The starting design is a 93-residue minibinder that lays its second and third helices along a helical stretch of its target, a bacterial toxin YdaT domain-containing protein.

Target sequence: MKIKHEQIREAVIAWSELLVRPSMKPGGRKTPAAKISEAYFSLGLTDPQLHDDSHPDALARNTQKIFRWLESDTPAGIASIEQLLPAIEKSMPPLLLAKLHSYHSQTLRELITRKERIDSEVEALFGAMIALSERANDSGPAGNTVVH

Starting binder: SGPTAEDKSRSPAELRETMKSIREILAGTQGNIATVEAIQPVLDALYEKLKDENSDNLKEAIRLQKVAADLKADAKKFERDLIQRLKDIDGLL

Backbone model:
């Protein structure tokens, strides 16, 4: 079973939203584009065409091309992403890659679903702890400690 | 227990990629366990602060202590299941 264009798009968009160090802000579209481009040239790919380091604004132009192809419903956009897929898979953060592959693996789908449920419950527990701590401490904004 | 029919139908390269993915899920689950273990003493301190006061906040502290204990147990069971799944798949290689 092949990975579908919309699944690749969703995964790369999620990648662009991951927090990056040191700012702890979303990396934006340039983060996956830079990593995909690096892997593309490392793999010796020639299609779809990306700009190498000799081009002015290579990163900005490659970011625009990759996301235009990701967001395209045309056969040409879909084909471009299929050609990029080896570079996307080589560079993608491992948990996102696992989620991308889970669409054609019942094993990974089941495991990712269980993991995501636990993630959600830990987040809810942390939030409820913070809310209770604020009520118990007469919740001033100063002095709250974030628990990791 | 044991490898699934899906696992047995996969190539060695596909199985190694699956194991790589499972190791990442395992690392994330171990992080979740560590987080719950960090939350528990905070909940215990809240319980101690609230134990002689109005019952609504105390009830919530007790509830959260139970939620944390159950979640830790669930995450630890998942951790054991992930380790066993890695062993099962590795046995096919």
């Amino acid at each position: 079973m092949k990975i579908k264009h919309e699944q690749i798009r969703e995964a790369v968009i999620a990648w662009s939203e991951l927090l990056v160090r040191p700012s702890m802000k979303p990396g934006g579209r340039k983060t996956p584009a830079a990593k995909i481009s690096e892997a593309y040239f490392s793999l010796g790919l020639t299609d779809p065409q990306l700009h190498d380091d000799s081009h002015p604004d290579a990163l900005a132009r490659n970011t625009q091309k990759i996301f235009r192809w990701l967001e395209s419903d045309t056969p040409a956009g879909i084909a471009s992403i299929e050609q990029l897929l080896p570079a996307i898979e080589k560079s993608m953060p491992p948990l996102l890659l696992a989620k991308l592959h889970s669409y054609h693996s019942q094993t990974l789908r089941e495991l990712i679903t269980r993991k995501e449920r636990i993630d959600s419950e830990v987040e809810a527990l942390f939030g409820a702890m913070i809310a209770l701590s604020e009520r118990a401490n007469d919740s001033g904004p100063a002095g709250n400690t974030v628990v990791h | 227990s044991g490898p699934t029919a899906e696992d047995k139908s996969r190539s060695p390269a596909e199985l190694r990629e699956t194991m790589k993915s499972i190791r990442e899920i395992l690392a994330g689950t171990q992080g979740n366990i560590a987080t719950v273990e960090a939350i528990q003493p905070v909940l215990d301190a809240l319980y101690e602060k609230l134990k002689d006061e109005n019952s609504d906040n105390l009830k919530e502290a007790i509830r959260l202590q139970k939620v944390a204990a159950d979640l830790k147990a669930d995450a630890k069971k998942f951790e054991r299941d992930l380790i066993q799944r890695l062993k099962d798949i590795d046995g096919l290689l």

Every replacement is in the binder, and any residue numbered above 93 is the target's. The binder's Ile39, Leu43 and Leu64 meet a hydrophobic strip around Leu125 and Met129, while its Glu6 and Asp81 make polar contacts. All structures and outcomes here are computed predictions, untested by experiment.

Problem: What does Arg85Lys do in helix 3?

Solution: The variant ranks about the same, so the start remains the running best. Arginine hydrogen-bonds to the target's Thr107, whereas lysine only rests against it, suggesting that this bond matters little.

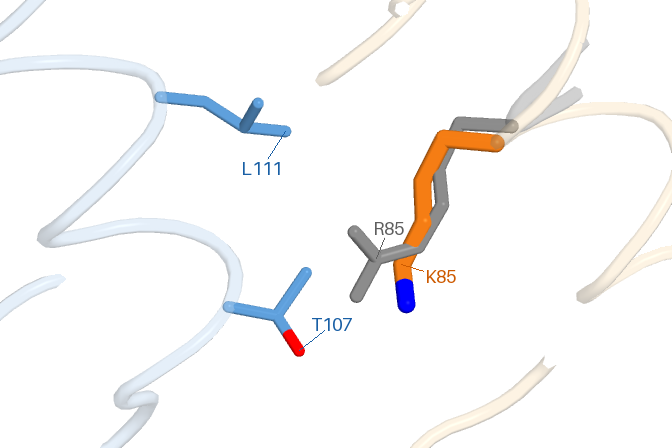
Arg85Lys beside Thr107 and Leu111, with the old side chain gray, the new one orange and target residues blue. These views use one predicted model apiece and draw its polar contacts as dashes; a bond that most other predictions lack is treated as absent in the text.

Problem: How does a larger ring, Phe78Trp, fare in helix 3?

Solution: Computed binding holds steady, and Phe78 stays. Both rings touch Leu111, Arg114 and Ile118, but tryptophan loses Lys115. Contacts also shift along binder helix 2, so gains and losses may cancel.

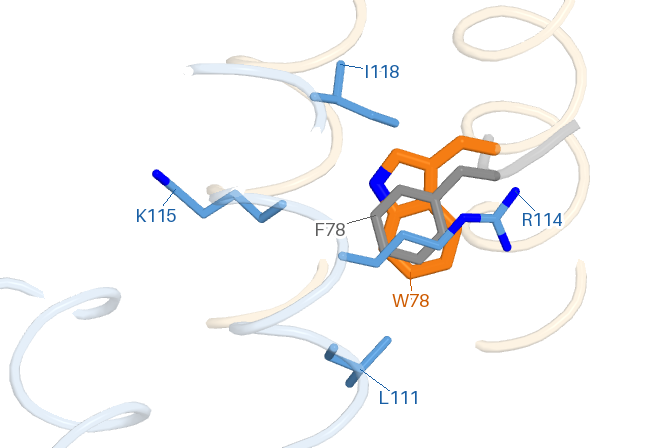
Phe78Trp with the target's Leu111, Arg114, Lys115 and Ile118.

Problem: What happens when Ile25Lys puts a charge in helix 2?

Solution: This variant ranks better and becomes the running best. Lysine keeps isoleucine's contacts with Ile112 and Lys115 and adds Leu111, plausibly through its long hydrocarbon stem. The binder's Glu14 and Glu17 also reach Ala98, so the benefit may extend beyond one side chain.

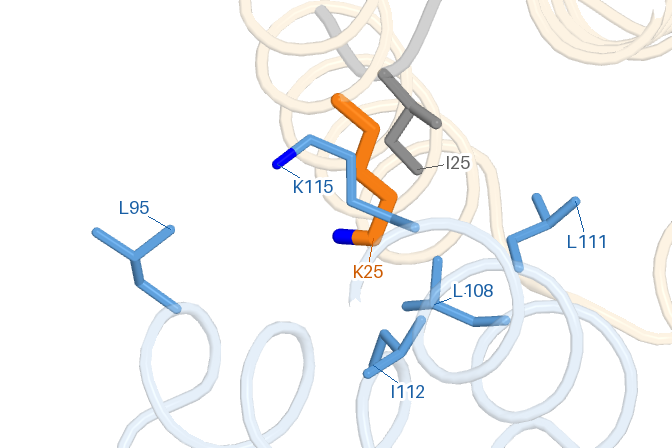
Ile25Lys among the target's Leu95, Leu108, Leu111, Ile112 and Lys115.

Problem: What comes of combining Glu17Asp and Leu43Ala in helix 2 with Lys77Arg in helix 3?

Solution: Computed binding goes down, and all three are dropped. The shorter Asp17 loses Ala98, Ala43 still meets Met129 but offers less hydrophobic surface, and Arg77 keeps a positive charge near Arg114. Poorer packing is a plausible cause, though no single replacement can be blamed.

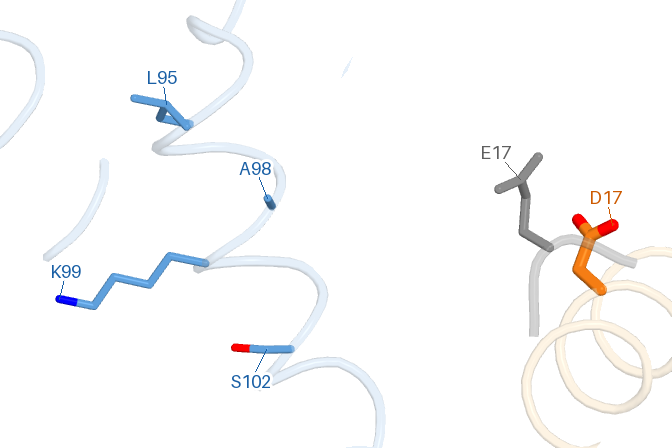
Glu17Asp with the target's Leu95, Ala98, Lys99 and Ser102.

Problem: How does helix 2 respond to Asn32Lys, Val42Ser and Leu46Ser together?

Solution: The ranking hardly moves, and none is kept. Position 32 gives up its hydrogen bond to Asp119 and its contact with Ile118. The serines still reach Met129 and Leu132, though position 46 loses Ser133. New contacts elsewhere may compensate.

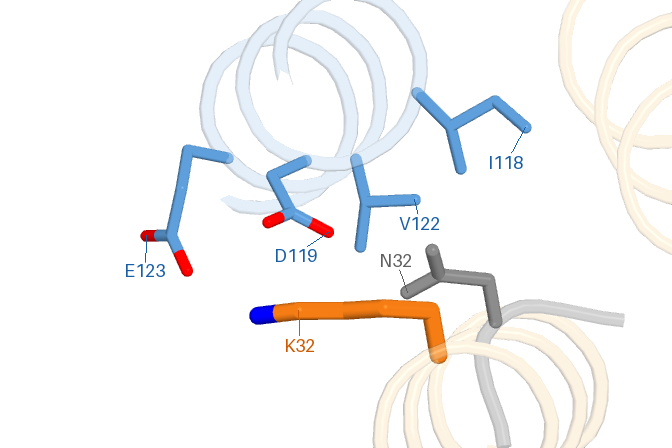
Asn32Lys near the target's Ile118, Asp119, Val122 and Glu123.

Problem: What if Glu24Ala and Arg85Lys accompany Lys25Ile, which restores the original isoleucine?

Solution: Computed binding goes up, making this the running best. Ala24 nestles against Pro94 and Leu95, where glutamate had no lasting contact in the previous running best. Ile25 trades Leu111 for Leu95, and Lys85 only grazes Thr107 and Leu111. Because Arg85Lys alone was neutral and lysine previously beat isoleucine at position 25, Ala24 is the likeliest contributor, although no variant isolates it.

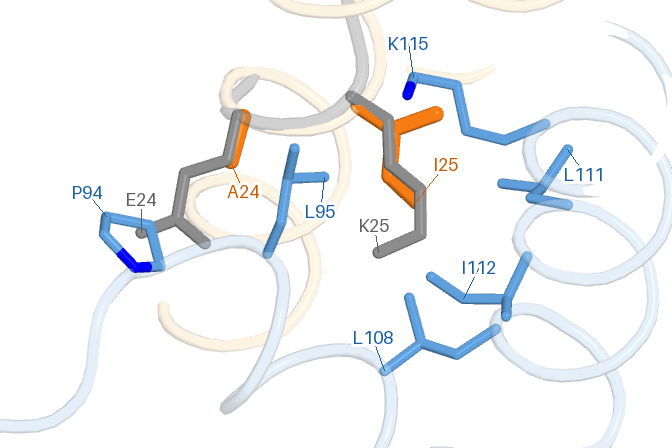
Lys25Ile and Glu24Ala, with the old binder laid onto the new pose, beside the target's Pro94, Leu95, Leu108, Leu111, Ile112 and Lys115.

Problem: What does the extra bulk of Leu43Trp do in helix 2?

Solution: The variant ranks level with the running best, so Leu43 stays. Tryptophan keeps Met129 and adds Leu125, but the binder's Val36 loses Leu125, so packing may simply be redistributed.

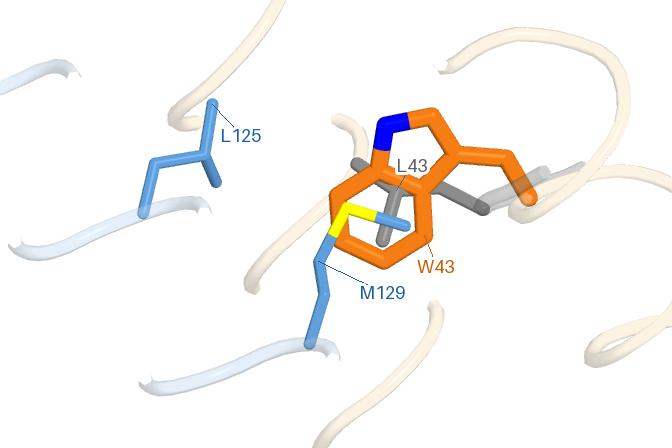
Leu43Trp with the target's Leu125 and Met129.

Problem: How does Glu6Tyr fare in helix 1?

Solution: Computed binding is essentially unchanged, and Glu6 remains. Glutamate hydrogen-bonds to Ser105, Thr107 and the nearby backbone. Tyrosine bonds to the backbone of His104 instead and still touches Ser105 and Gln106, apparently an even exchange.

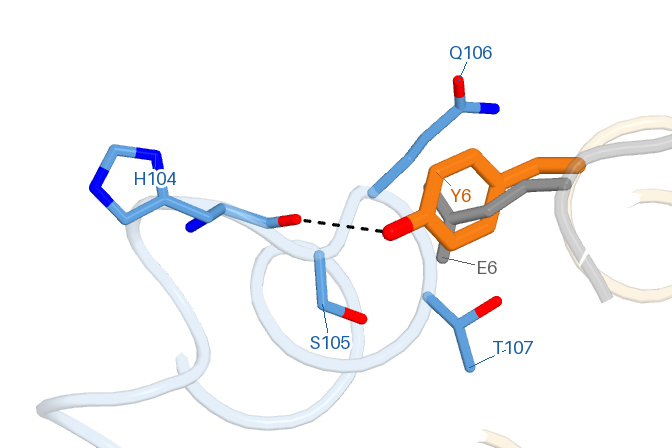
Glu6Tyr beside the target's His104, Ser105, Gln106 and Thr107.

Problem: What follows when Ala24Met lengthens a side chain in helix 2?

Solution: It ranks worse, so alanine stays. Methionine keeps Pro94 but loses Leu95. Both side chains are nonpolar, which suggests that length is the difficulty at this spot.

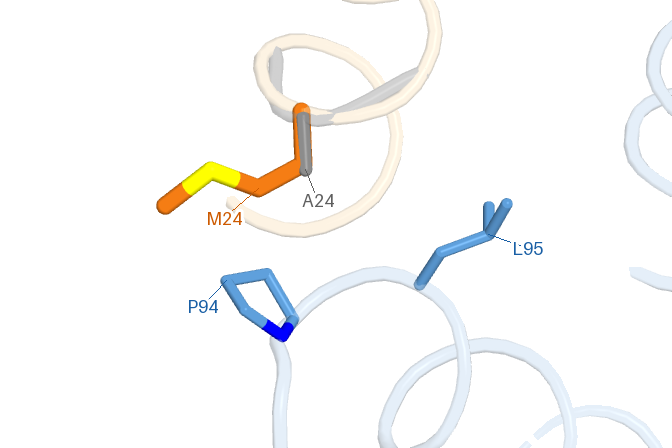
Ala24Met with the target's Pro94 and Leu95.

Problem: Does Lys49Val matter, late in helix 2?

Solution: Computed binding barely changes, and Lys49 is retained. Valine loses lysine's hydrogen bond to Asn137 and finds no regular partner. A bond at the interface's edge may be worth little because water competes for it.

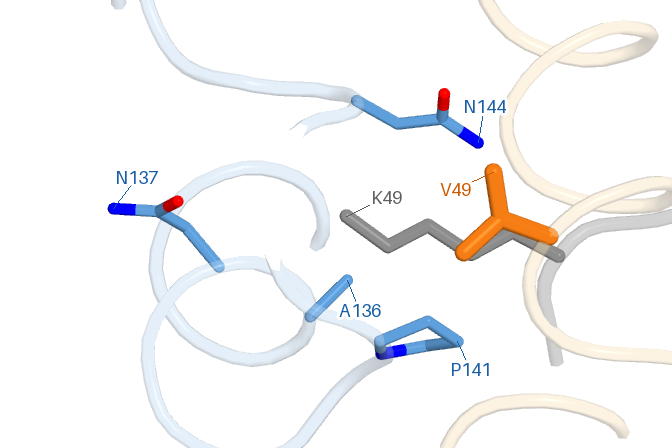
Lys49Val near the target's Ala136, Asn137, Pro141 and Asn144.

Problem: What is the effect of Thr29Gln, midway along helix 2?

Solution: The variant ranks much the same and is set aside. Threonine only brushes Lys115, while the longer glutamine reaches Ile118. The binder's Ala75 loses Ile118, perhaps offsetting the gain.

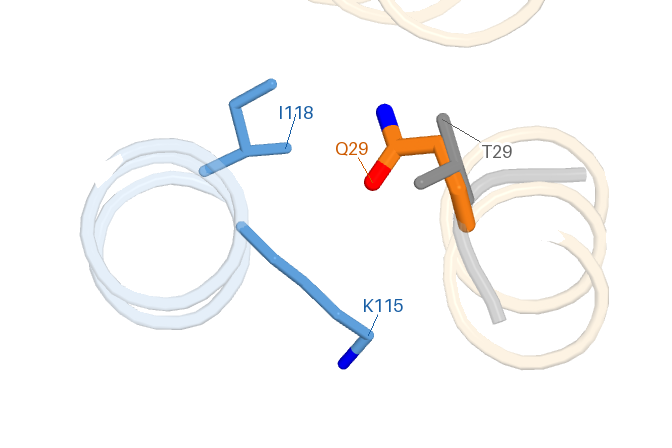
Thr29Gln with the target's Lys115 and Ile118.

Problem: What happens when Ile39Val trims a carbon from helix 2?

Solution: Computed binding stays level, and Ile39 remains. Valine loses Phe126 but holds Leu125 and Met129, which seems to be enough.

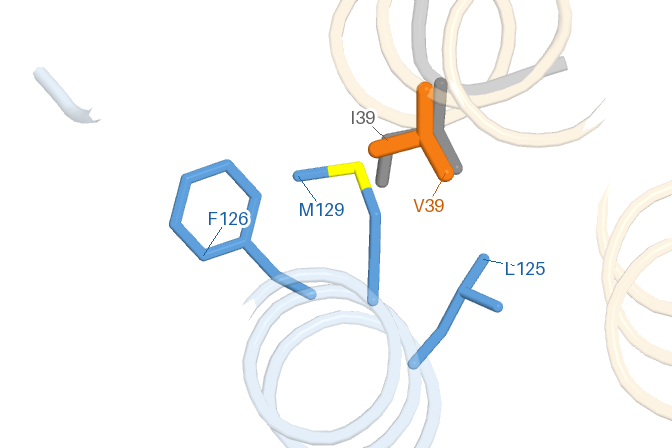
Ile39Val beside the target's Leu125, Phe126 and Met129.

Problem: How does an acidic replacement, Ser21Asp, fare in helix 2?

Solution: It ranks better and takes over as the running best. Aspartate preserves serine's contacts with Ala98 and Leu108 and adds a hydrogen bond to His101. A carboxylate is a good acceptor for histidine, which probably explains the gain, although the binder's Asn32 also picks up a bond to Lys115.

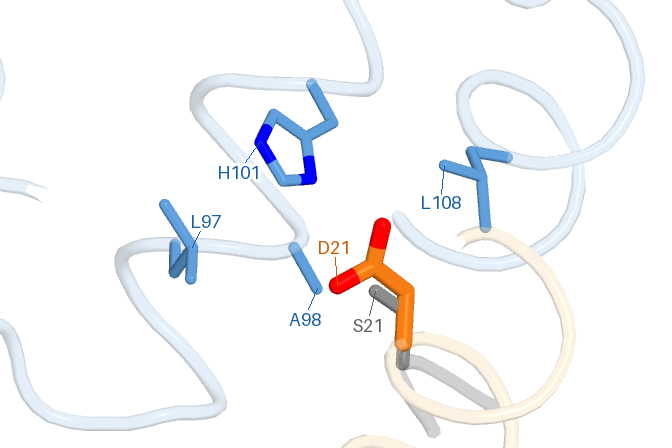
Ser21Asp among the target's Leu97, Ala98, His101 and Leu108.

Problem: With Asp21 in the binder, what does Ile39Val do?

Solution: Again the ranking is about even, and isoleucine stays. Valine gives up Phe126 as before, supporting the inference that this contact is dispensable.

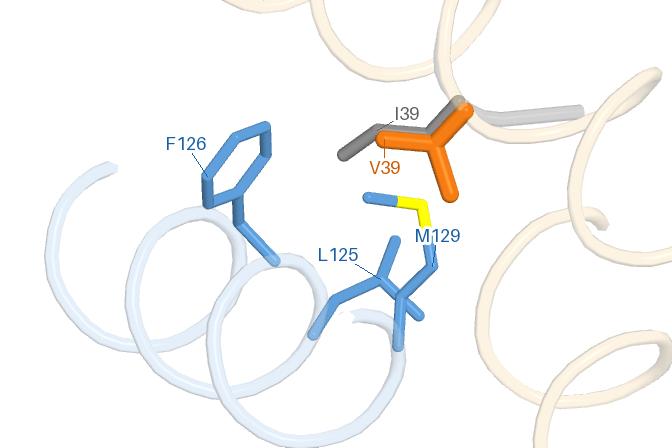
Ile39Val with the target's Leu125, Phe126 and Met129.

Problem: What about Ser11Thr in the loop, Ile39Met in helix 2 and Gln84Glu in helix 3?

Solution: Together they leave computed binding about where it was, and none carries forward. Positions 11 and 84 make no persistent target contact before or after, while methionine covers the same hydrophobic patch as isoleucine.

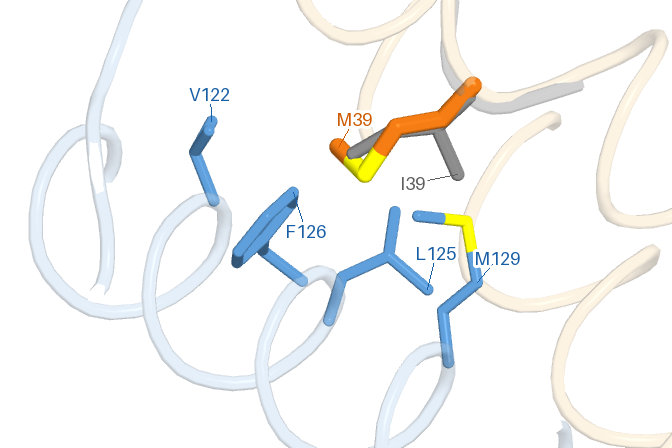
Ile39Met near the target's Val122, Leu125, Phe126 and Met129.

Problem: Does moving a branch with Leu71Ile affect helix 3?

Solution: The variant ranks no differently to speak of, so Leu71 stays. Isoleucine keeps Glu121 and swaps Val122 for Leu125, one hydrophobic neighbour for another.

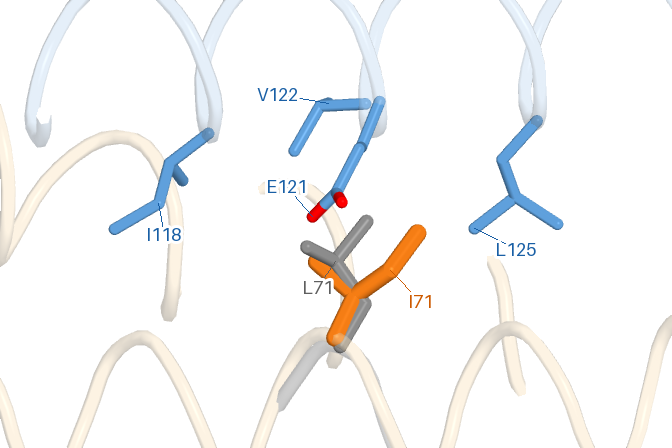
Leu71Ile with the target's Ile118, Glu121, Val122 and Leu125.

Problem: What does the hydroxyl of Ala24Ser bring to helix 2?

Solution: Computed binding is much the same, and alanine is kept. Both residues touch Pro94. Taken with the glutamate and methionine variants, this suggests that small size matters more here than polarity.

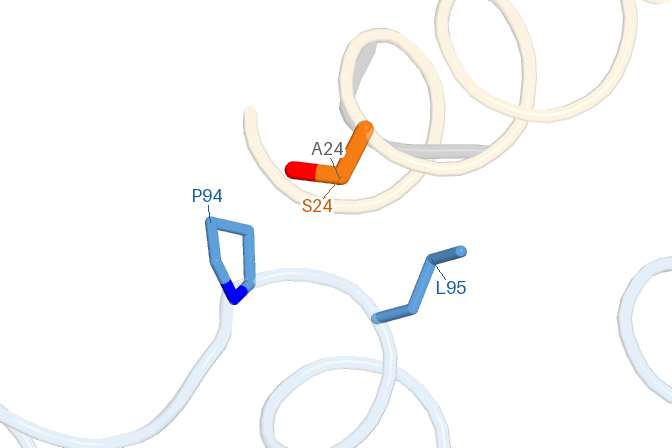
Ala24Ser beside the target's Pro94 and Leu95.

The overall best design carries Ser21Asp, Glu24Ala and Arg85Lys, and it ranks far better than the start, with a confidently predicted interface.

Final binder: SGPTAEDKSRSPAELRETMKDIRAILAGTQGNIATVEAIQPVLDALYEKLKDENSDNLKEAIRLQKVAADLKADAKKFERDLIQKLKDIDGLL

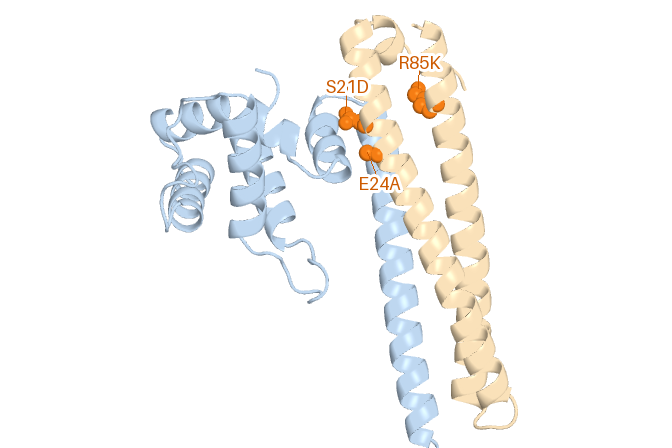
The final complex, with the target pale blue, the binder pale orange and side chains that differ from the start as orange spheres.

The predictions favor a binder with a long hydrophobic face: Phe78 against the target's Leu111 and Ile118, and Ile39, Leu43 and Leu64 along the strip from Leu125 to Leu132. This face accepts several nonpolar shapes, but extra bulk at positions 43 or 78 brings no predicted gain. The hydrogen bonds from binder positions 49 and 85 appear optional.

The clearest preferences lie early in helix 2: aspartate at position 21 to pair with His101, and a small residue such as alanine or serine at position 24 against Pro94. Position 25 can pack through either isoleucine or lysine, with lysine ranking better in the starting context. The predictions argue against a long side chain at position 24, and against the combination of Glu17Asp, Leu43Ala and Lys77Arg.